Student: The target is a YlxR domain-containing protein from Desulfobulbales: MEPIRTCVACGRKGEKSALQRFVWGEDSPIRDTDGCAPGRGAYCCRDERCLERFAGQRKKWKRVFRL

The starting minibinder is: SRLIRKVKRLFKIIKKNKRIKKNAEVKKLQVMIKFYLGQLKETALKYSRLKKKGSKKNRKKYKREEKRITRELERVIKRLYKKLKRLVKKLENA

Predicted structure:
């Protein structure tokens, strides 16, 4: 069974593999395509609207990545 | 790249004008552009590693994949850059 994660942009739940994983980079989230990057992960739908919403939400980055 | 140089130039202009720098929409567009620039950098790093370790057949595949993804990211960055440029010019003339 695969873990369930919540999209940080829209709040919908899905299997971990169905979502894009992001980790904290230097000054912004960076996509973790391999799923192996260390650190706290944030998950987002593959939908471009979710991605663009997340891309503009600096306040949410701070909360999600505990910055 | 030429797009990245244009973005850097625009960011320098914004940095010099406190009123423009503090504008909420300017801030949002800068954050978005930085996000996509970060993905572009990560894509380059990922495919550099894959091409280094791959067979000749796989290297050609990775080159095509990287090119496609890079084009998609640059398209978004260009759209956001144009919006930001228009907004900055509007604010300079106000």
């Amino acid at each position: 069974m695969e873990p369930i994660r919540t999209c940080v942009a829209c709040g919908r739940k899905g299997e971990k593999s169905a979502l894009q994983r992001f980790v904290w980079g230097e000054d912004s989230p960076i996509r973790d395509t391999d799923g192996c990057a260390p650190g706290r992960g944030a998950y987002c739908c593959r939908d471009e609207r979710c991605l663009e919403r997340f891309a503009g939400q600096r306040k949410k980055w701070k909360r999600v990545f505990r910055l | 790249s030429r797009l990245i140089r244009k973005v850097k130039r625009l960011f320098k202009i914004i940095k010099k004008n406190k009123r423009i720098k503090k504008n909420a929409e300017v801030k949002k567009l800068q954050v978005m552009i930085k996000f996509y620039l970060g993905q572009l950098k990560e894509t380059a790093l990922k495919y550099s590693r894959l091409k280094k370790k791959g067979s000749k057949k796989n290297r050609k595949k990775y080159k095509r994949e990287e090119k496609r993804i890079t084009r998609e990211l640059e398209r978004v960055i260009k759209r956001l850059y144009k919006k930001l440029k228009r907004l900055v010019k509007k604010l300079e003339n106000a």

Tutor: All structures and binding outcomes here come from computer prediction rather than measurement.

Student: What happens with leucine in place of Glu42 and asparagine in place of Lys46 in the binder?

Tutor: Glu42 rests against the target's Ile30, while Lys46 only grazes its Thr33. The mutant scores far below the starting design, which remains our template. No reliable bound arrangement emerges, so neither change can be singled out.

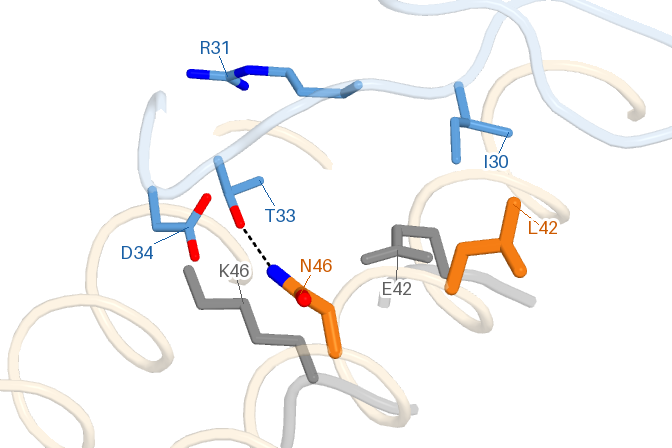
Leucine in place of Glu42 and asparagine in place of Lys46 near target Ile30, Arg31, Thr33 and Asp34, with old side chains gray, new ones orange and target residues blue. Each close-up shows one of several predicted models, with close polar atoms joined by dashes; the text counts only contacts that most of the models share.

Student: What about threonine in place of Val31, with glutamate in place of Gln39?

Tutor: Both lie on the binder's third helix. Val31 contacts the target's Gly56, Arg58 and Trp61, and Gln39 hydrogen-bonds to the target backbone at Pro29 and Arg31. The pair is predicted to diminish binding, and the template stays. The mutant's placement is too uncertain to show why.

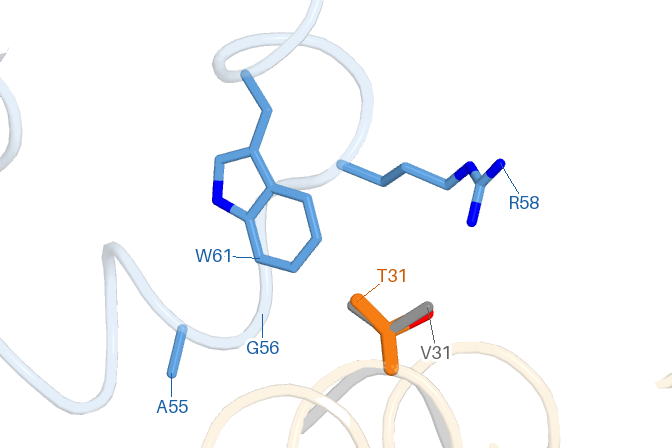
Threonine in place of Val31, overlaid on the template's pose near target Ala55, Gly56, Arg58 and Trp61.

Student: And tyrosine in place of Phe35, with tryptophan in place of Glu42?

Tutor: Phe35 nestles among the target's Phe22, Pro29, Leu51, Phe54, Ala55 and Trp61, and Glu42 touches its Ile30. This mutant scores below the template and has no dependable docking position. A hydroxyl may suit that nonpolar patch poorly, though the bulky tryptophan could also be responsible.

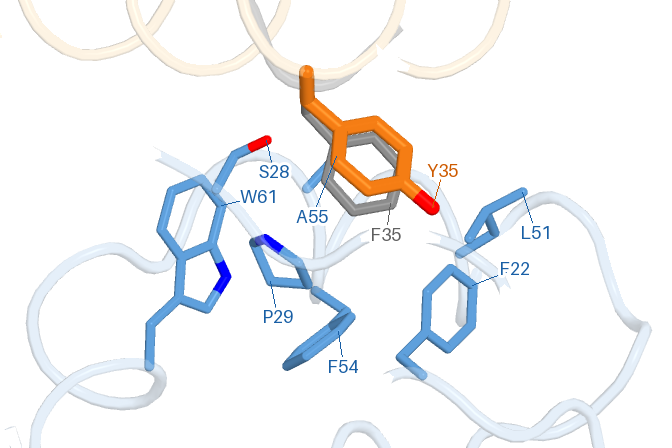
Tyrosine in place of Phe35, overlaid on the template's pose among target Phe22, Pro29, Leu51, Phe54 and Trp61.

Student: How does aspartate in place of Gln39 fare, with isoleucine in place of Lys51?

Tutor: Gln39 makes those backbone hydrogen bonds, while Lys51 has no lasting target contact. Together the changes are predicted to boost binding, and this becomes the template. The binder shifts, and Asp39 hydrogen-bonds to the target's Gln20 and forms a salt bridge with its Arg31. The binder's Lys27 now meets the target's Arg58, and Lys28 its Glu52, while Phe35 leaves its Trp61. Ile51 makes no steady contact, so aspartate is the likelier cause, although it is not tested alone.

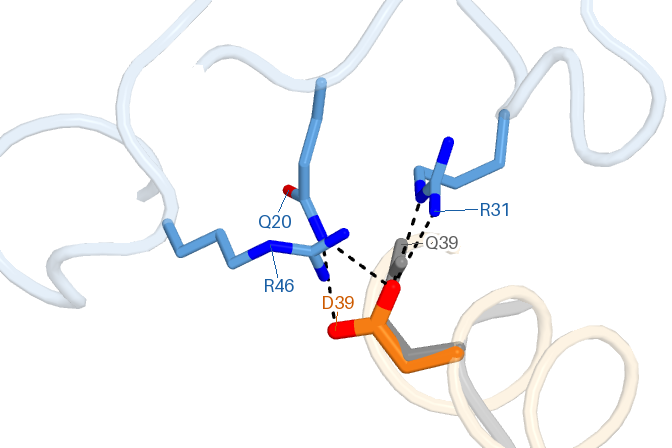
Aspartate in place of Gln39 near target Gln20, Arg31 and Arg46, with the old binder overlaid on the new pose.

Student: What does histidine in place of Glu42 do?

Tutor: In this template, Glu42 forms a salt bridge with the target's Arg31 and leans on its Thr33. The change is computed to be strongly unfavorable. Histidine still touches Thr33 and hydrogen-bonds to the target's Asp34, but the bridge disappears, as does the bond from the binder's Asp39 to the target's Gln20. Negative charge probably helps here, consistent with the leucine and tryptophan mutants.

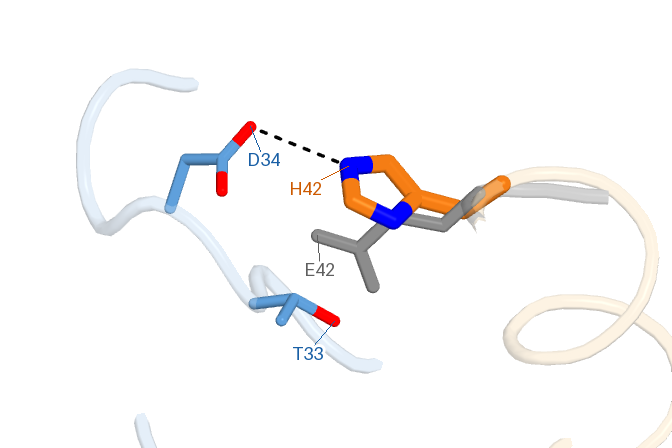
Histidine in place of Glu42 near target Thr33 and Asp34, with the old binder overlaid on the new pose.

Student: Suppose the binder has tyrosine in place of Lys34?

Tutor: Lys34 just brushes the target's Asp27 and Ser28. The mutant scores far below the template, with no trustworthy bound structure. A large ring might crowd this edge, but there are no contacts to confirm that.

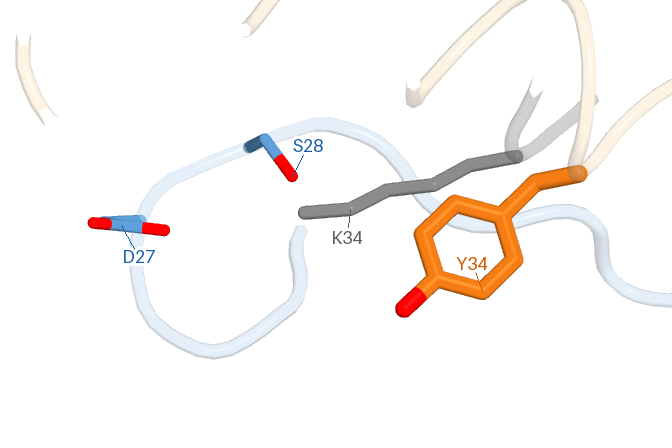
Tyrosine in place of Lys34 near target Asp27 and Ser28.

Student: What about glutamate in place of Lys27?

Tutor: The binder's Lys27 lies against the target's Arg58, putting positive charges side by side. Reversing the charge is predicted to boost binding, and Glu27 joins the template. It forms a salt bridge with Arg58, so the gain probably comes from turning repulsion into attraction.

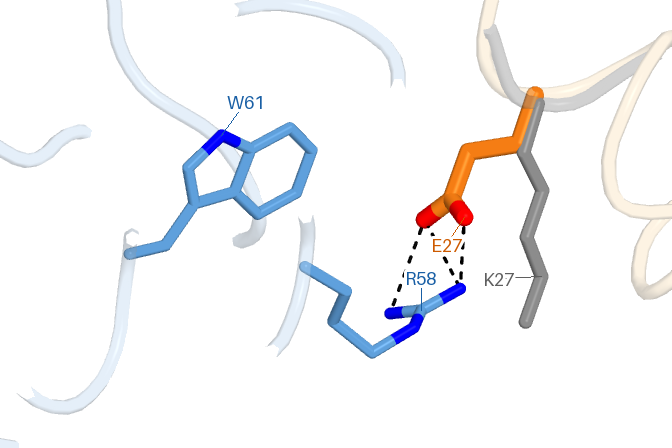
Glutamate in place of Lys27 near target Arg58 and Trp61.

Student: And threonine in place of Val31, this time with alanine in place of Gly38?

Tutor: Val31 now sits against the target's Ala55 and Trp61, and Gly38 hardly reaches its Thr33. The combination scores above the template, so both changes carry forward. Thr31 keeps valine's partners. Ala38 settles against the target's Arg31, as does the binder's Phe35, which leaves the target's Ala55. Alanine may add packing and steady the helix better than flexible glycine, but neither change is isolated.

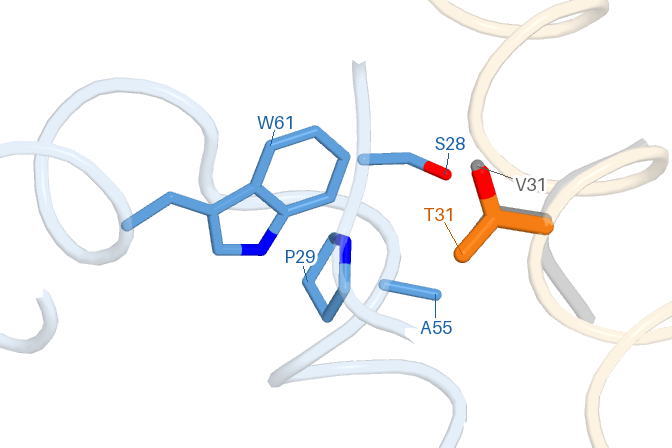
Threonine in place of Val31 near target Ser28, Pro29, Ala55 and Trp61.

Student: How about glutamate in place of Lys21, with valine in place of Arg79?

Tutor: Lys21, on the binder's second helix, forms a salt bridge with the target's Asp27. Arg79, on the fourth, forms one with its Glu48. A large drop in binding is predicted, so the template stands. Neither new residue holds a target contact, and the binder's Phe35 slips off the target's Leu51. Losing the bridges probably explains it, though their shares are unknown.

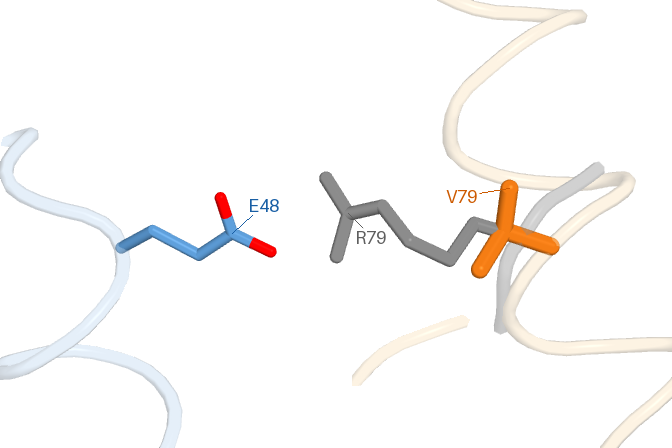
Valine in place of Arg79 near target Glu48.

Student: What happens with leucine in place of Lys28?

Tutor: Lys28 stretches along the target's Glu52, Ala55 and Gly56, pairing its charge with Glu52. Leucine is computed to be highly unfavorable, and the mutant cannot be placed with any certainty. Presumably a shorter, branched, uncharged side chain replaces neither the reach nor the salt bridge.

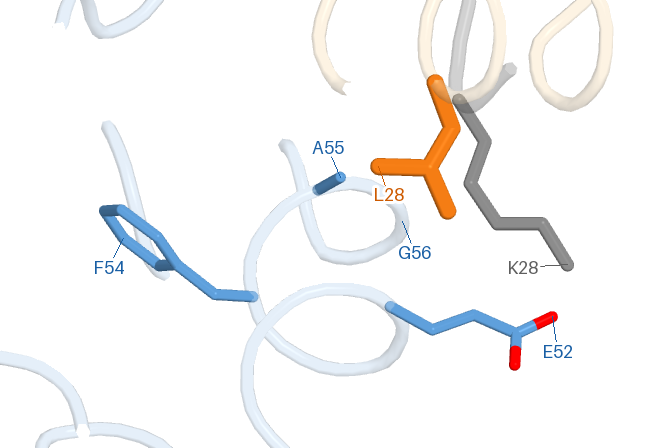
Leucine in place of Lys28, overlaid on the template's pose near target Glu52, Phe54, Ala55 and Gly56.

Student: And asparagine in place of Lys34?

Tutor: Lys34 still only skims the target's Asp27 and Ser28. The mutant scores about level with the template, which is kept. Asn34 has no stable target contact, and the binder's Glu25 comes near the target's like-charged Glu52. Lysine seems dispensable here, so tyrosine's trouble may have been its bulk.

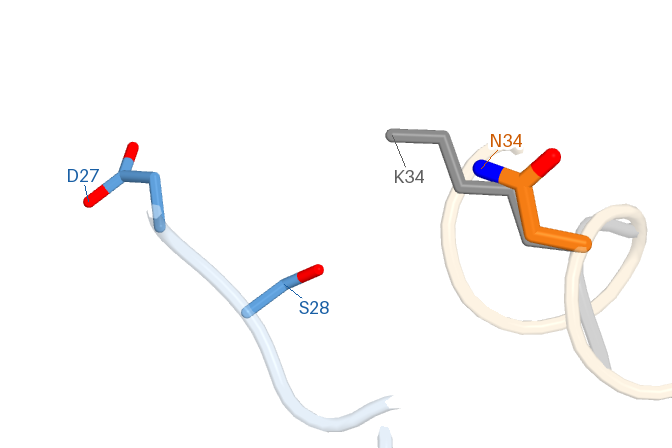
Asparagine in place of Lys34 near target Asp27 and Ser28.

Student: What does aspartate in place of Ala38 do?

Tutor: Ala38 touches the target's Arg31. The change is predicted to diminish binding sharply. Asp38 lies against that arginine without forming a salt bridge, and the binder's Phe35 loses the target's Leu51. Aspartate supports helices poorly, and it may add an unpaired charge beside the binder's Asp39 and Glu42.

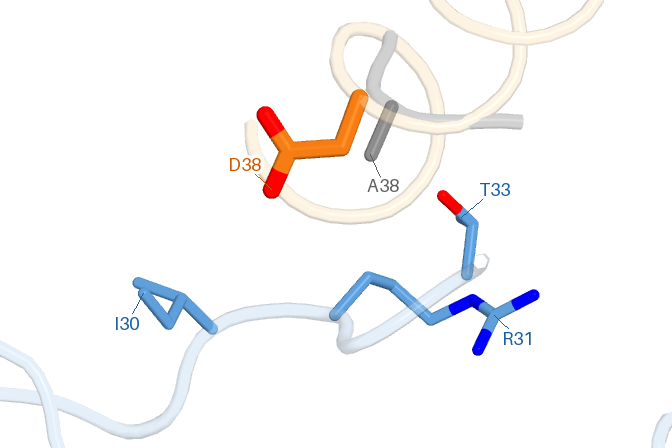
Aspartate in place of Ala38 near target Ile30, Arg31 and Thr33.

Student: Consider methionine in place of Glu27, with leucine in place of Tyr36.

Tutor: Glu27 pairs with the target's Arg58 and touches its Trp61, while Tyr36 rests on its Leu51. This mutant falls far below the template. Met27 keeps both neighbors but cannot form the salt bridge, and neither Leu36 nor the binder's Phe35 holds on to Leu51. The lost charge, the lost packing or both could be responsible.

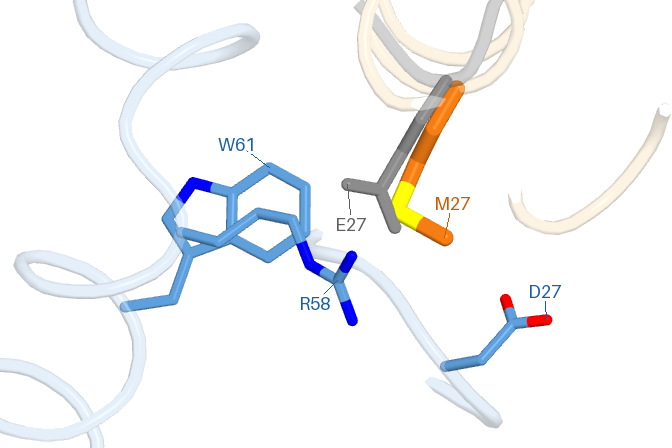
Methionine in place of Glu27 near target Asp27, Arg58 and Trp61.

Student: What about isoleucine in place of Thr31?

Tutor: Thr31 contacts the target's Ala55 and Trp61. Predicted binding is essentially unchanged, so threonine stays. Isoleucine also reaches the target's Ser28, but the binder's Glu27 leaves Trp61, its Phe35 leaves Leu51, and its Glu25 nears the target's Glu52. Threonine's hydroxyl therefore seems unnecessary. Losing the Phe35 contact with Leu51 also appears insufficient to explain the earlier drops.

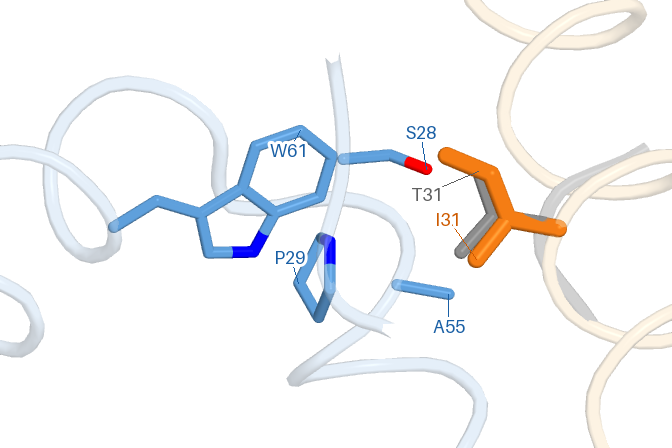
Isoleucine in place of Thr31 near target Ser28, Pro29, Ala55 and Trp61.

Student: And threonine in place of Glu27, with arginine in place of Lys28?

Tutor: Glu27 bridges to the target's Arg58 and Lys28 to its Glu52. The pair is computed to be very unfavorable. Arg28 preserves lysine's contacts, whereas Thr27 trades the salt bridge for a hydrogen bond to Arg58. New contacts appear, including one between the binder's Lys34 and the target's Asp27, but Phe35 and Tyr36 leave the target's Leu51, and Asp39 its Gln20. The missing charge at binder position 27 is a plausible cause, though arginine's larger tip could contribute.

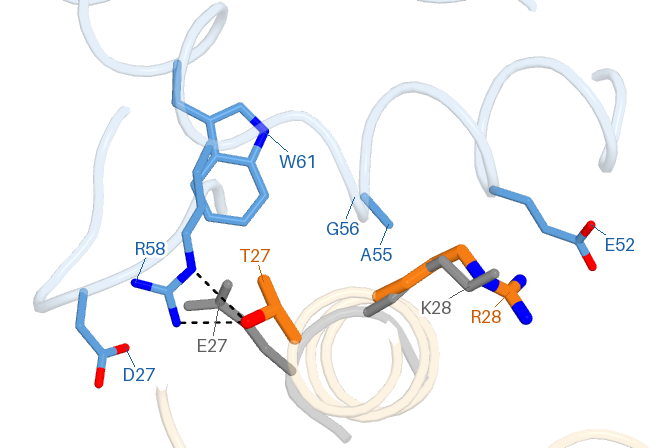
Threonine in place of Glu27 and arginine in place of Lys28 near target Glu52, Ala55, Gly56, Arg58 and Trp61.

Student: How does tyrosine in place of Phe35 fare with methionine in place of Glu92?

Tutor: Phe35 is surrounded by the target's Phe22, Pro29, Arg31, Leu51 and Phe54, while Glu92 has no persistent target contact. The mutant scores far below the template. Tyr35 hydrogen-bonds to the backbone of Pro29 but loses Phe54. The binder's Thr31 also leaves the target's Trp61, and Asp39 its Gln20. With Met92 making no steady contact, the hydroxyl probably disturbs the ring's seating. That fits the earlier mutant carrying Tyr35, though neither tests it alone.

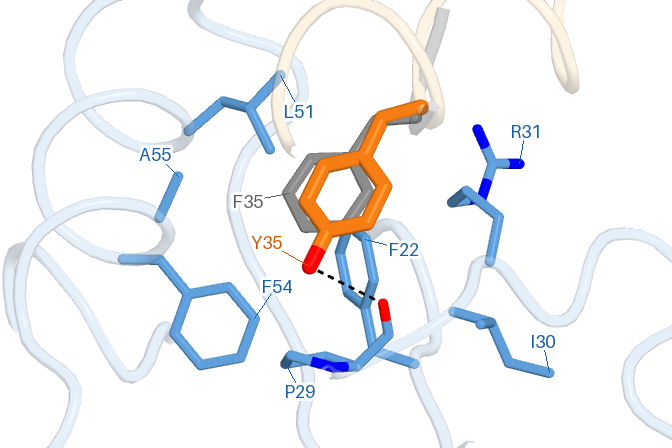
Tyrosine in place of Phe35 among target Phe22, Pro29, Arg31, Leu51 and Phe54.

Student: Which design comes out best overall?

Tutor: The current template, carrying Glu27, Thr31, Ala38, Asp39 and Ile51, scores far above the start and has a confidently predicted interface: SRLIRKVKRLFKIIKKNKRIKKNAEVEKLQTMIKFYLADLKETALKYSRLIKKGSKKNRKKYKREEKRITRELERVIKRLYKKLKRLVKKLENA

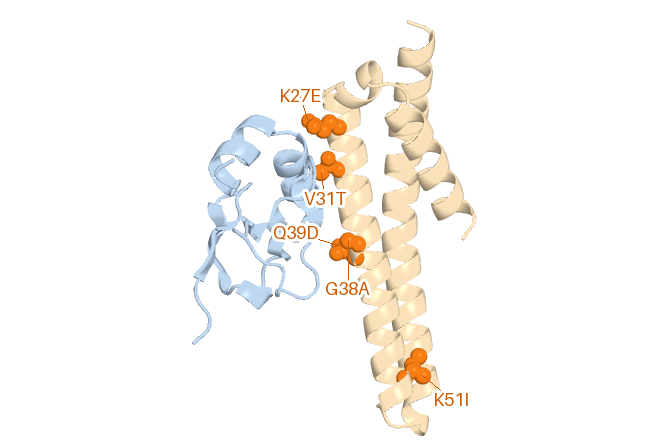
The final complex, with the target pale blue, the binder pale orange and side chains that differ from the start as orange spheres.

Student: So what does this target want from a binder?

Tutor: The predictions favor a helix with a nonpolar center flanked by matched charges. Phenylalanine at binder position 35 fills the patch around the target's Phe22, Pro29, Leu51 and Phe54, with Tyr36 alongside. Position 31 accepts threonine or isoleucine against the target's Ala55 and Trp61, and small alanine suits position 38.

Around that center, they favor glutamate at 27 for the target's Arg58, lysine at 28 for its Glu52, aspartate at 39 for its Gln20 and Arg31, and glutamate at 42 near its Thr33. Lys21 and Arg79 complement the target's Asp27 and Glu48, although they are only tested together.

The predictions argue against stripping those charges, facing Arg58 with lysine, or placing tyrosine at binder position 34, aspartate at 38 and, probably, tyrosine at 35.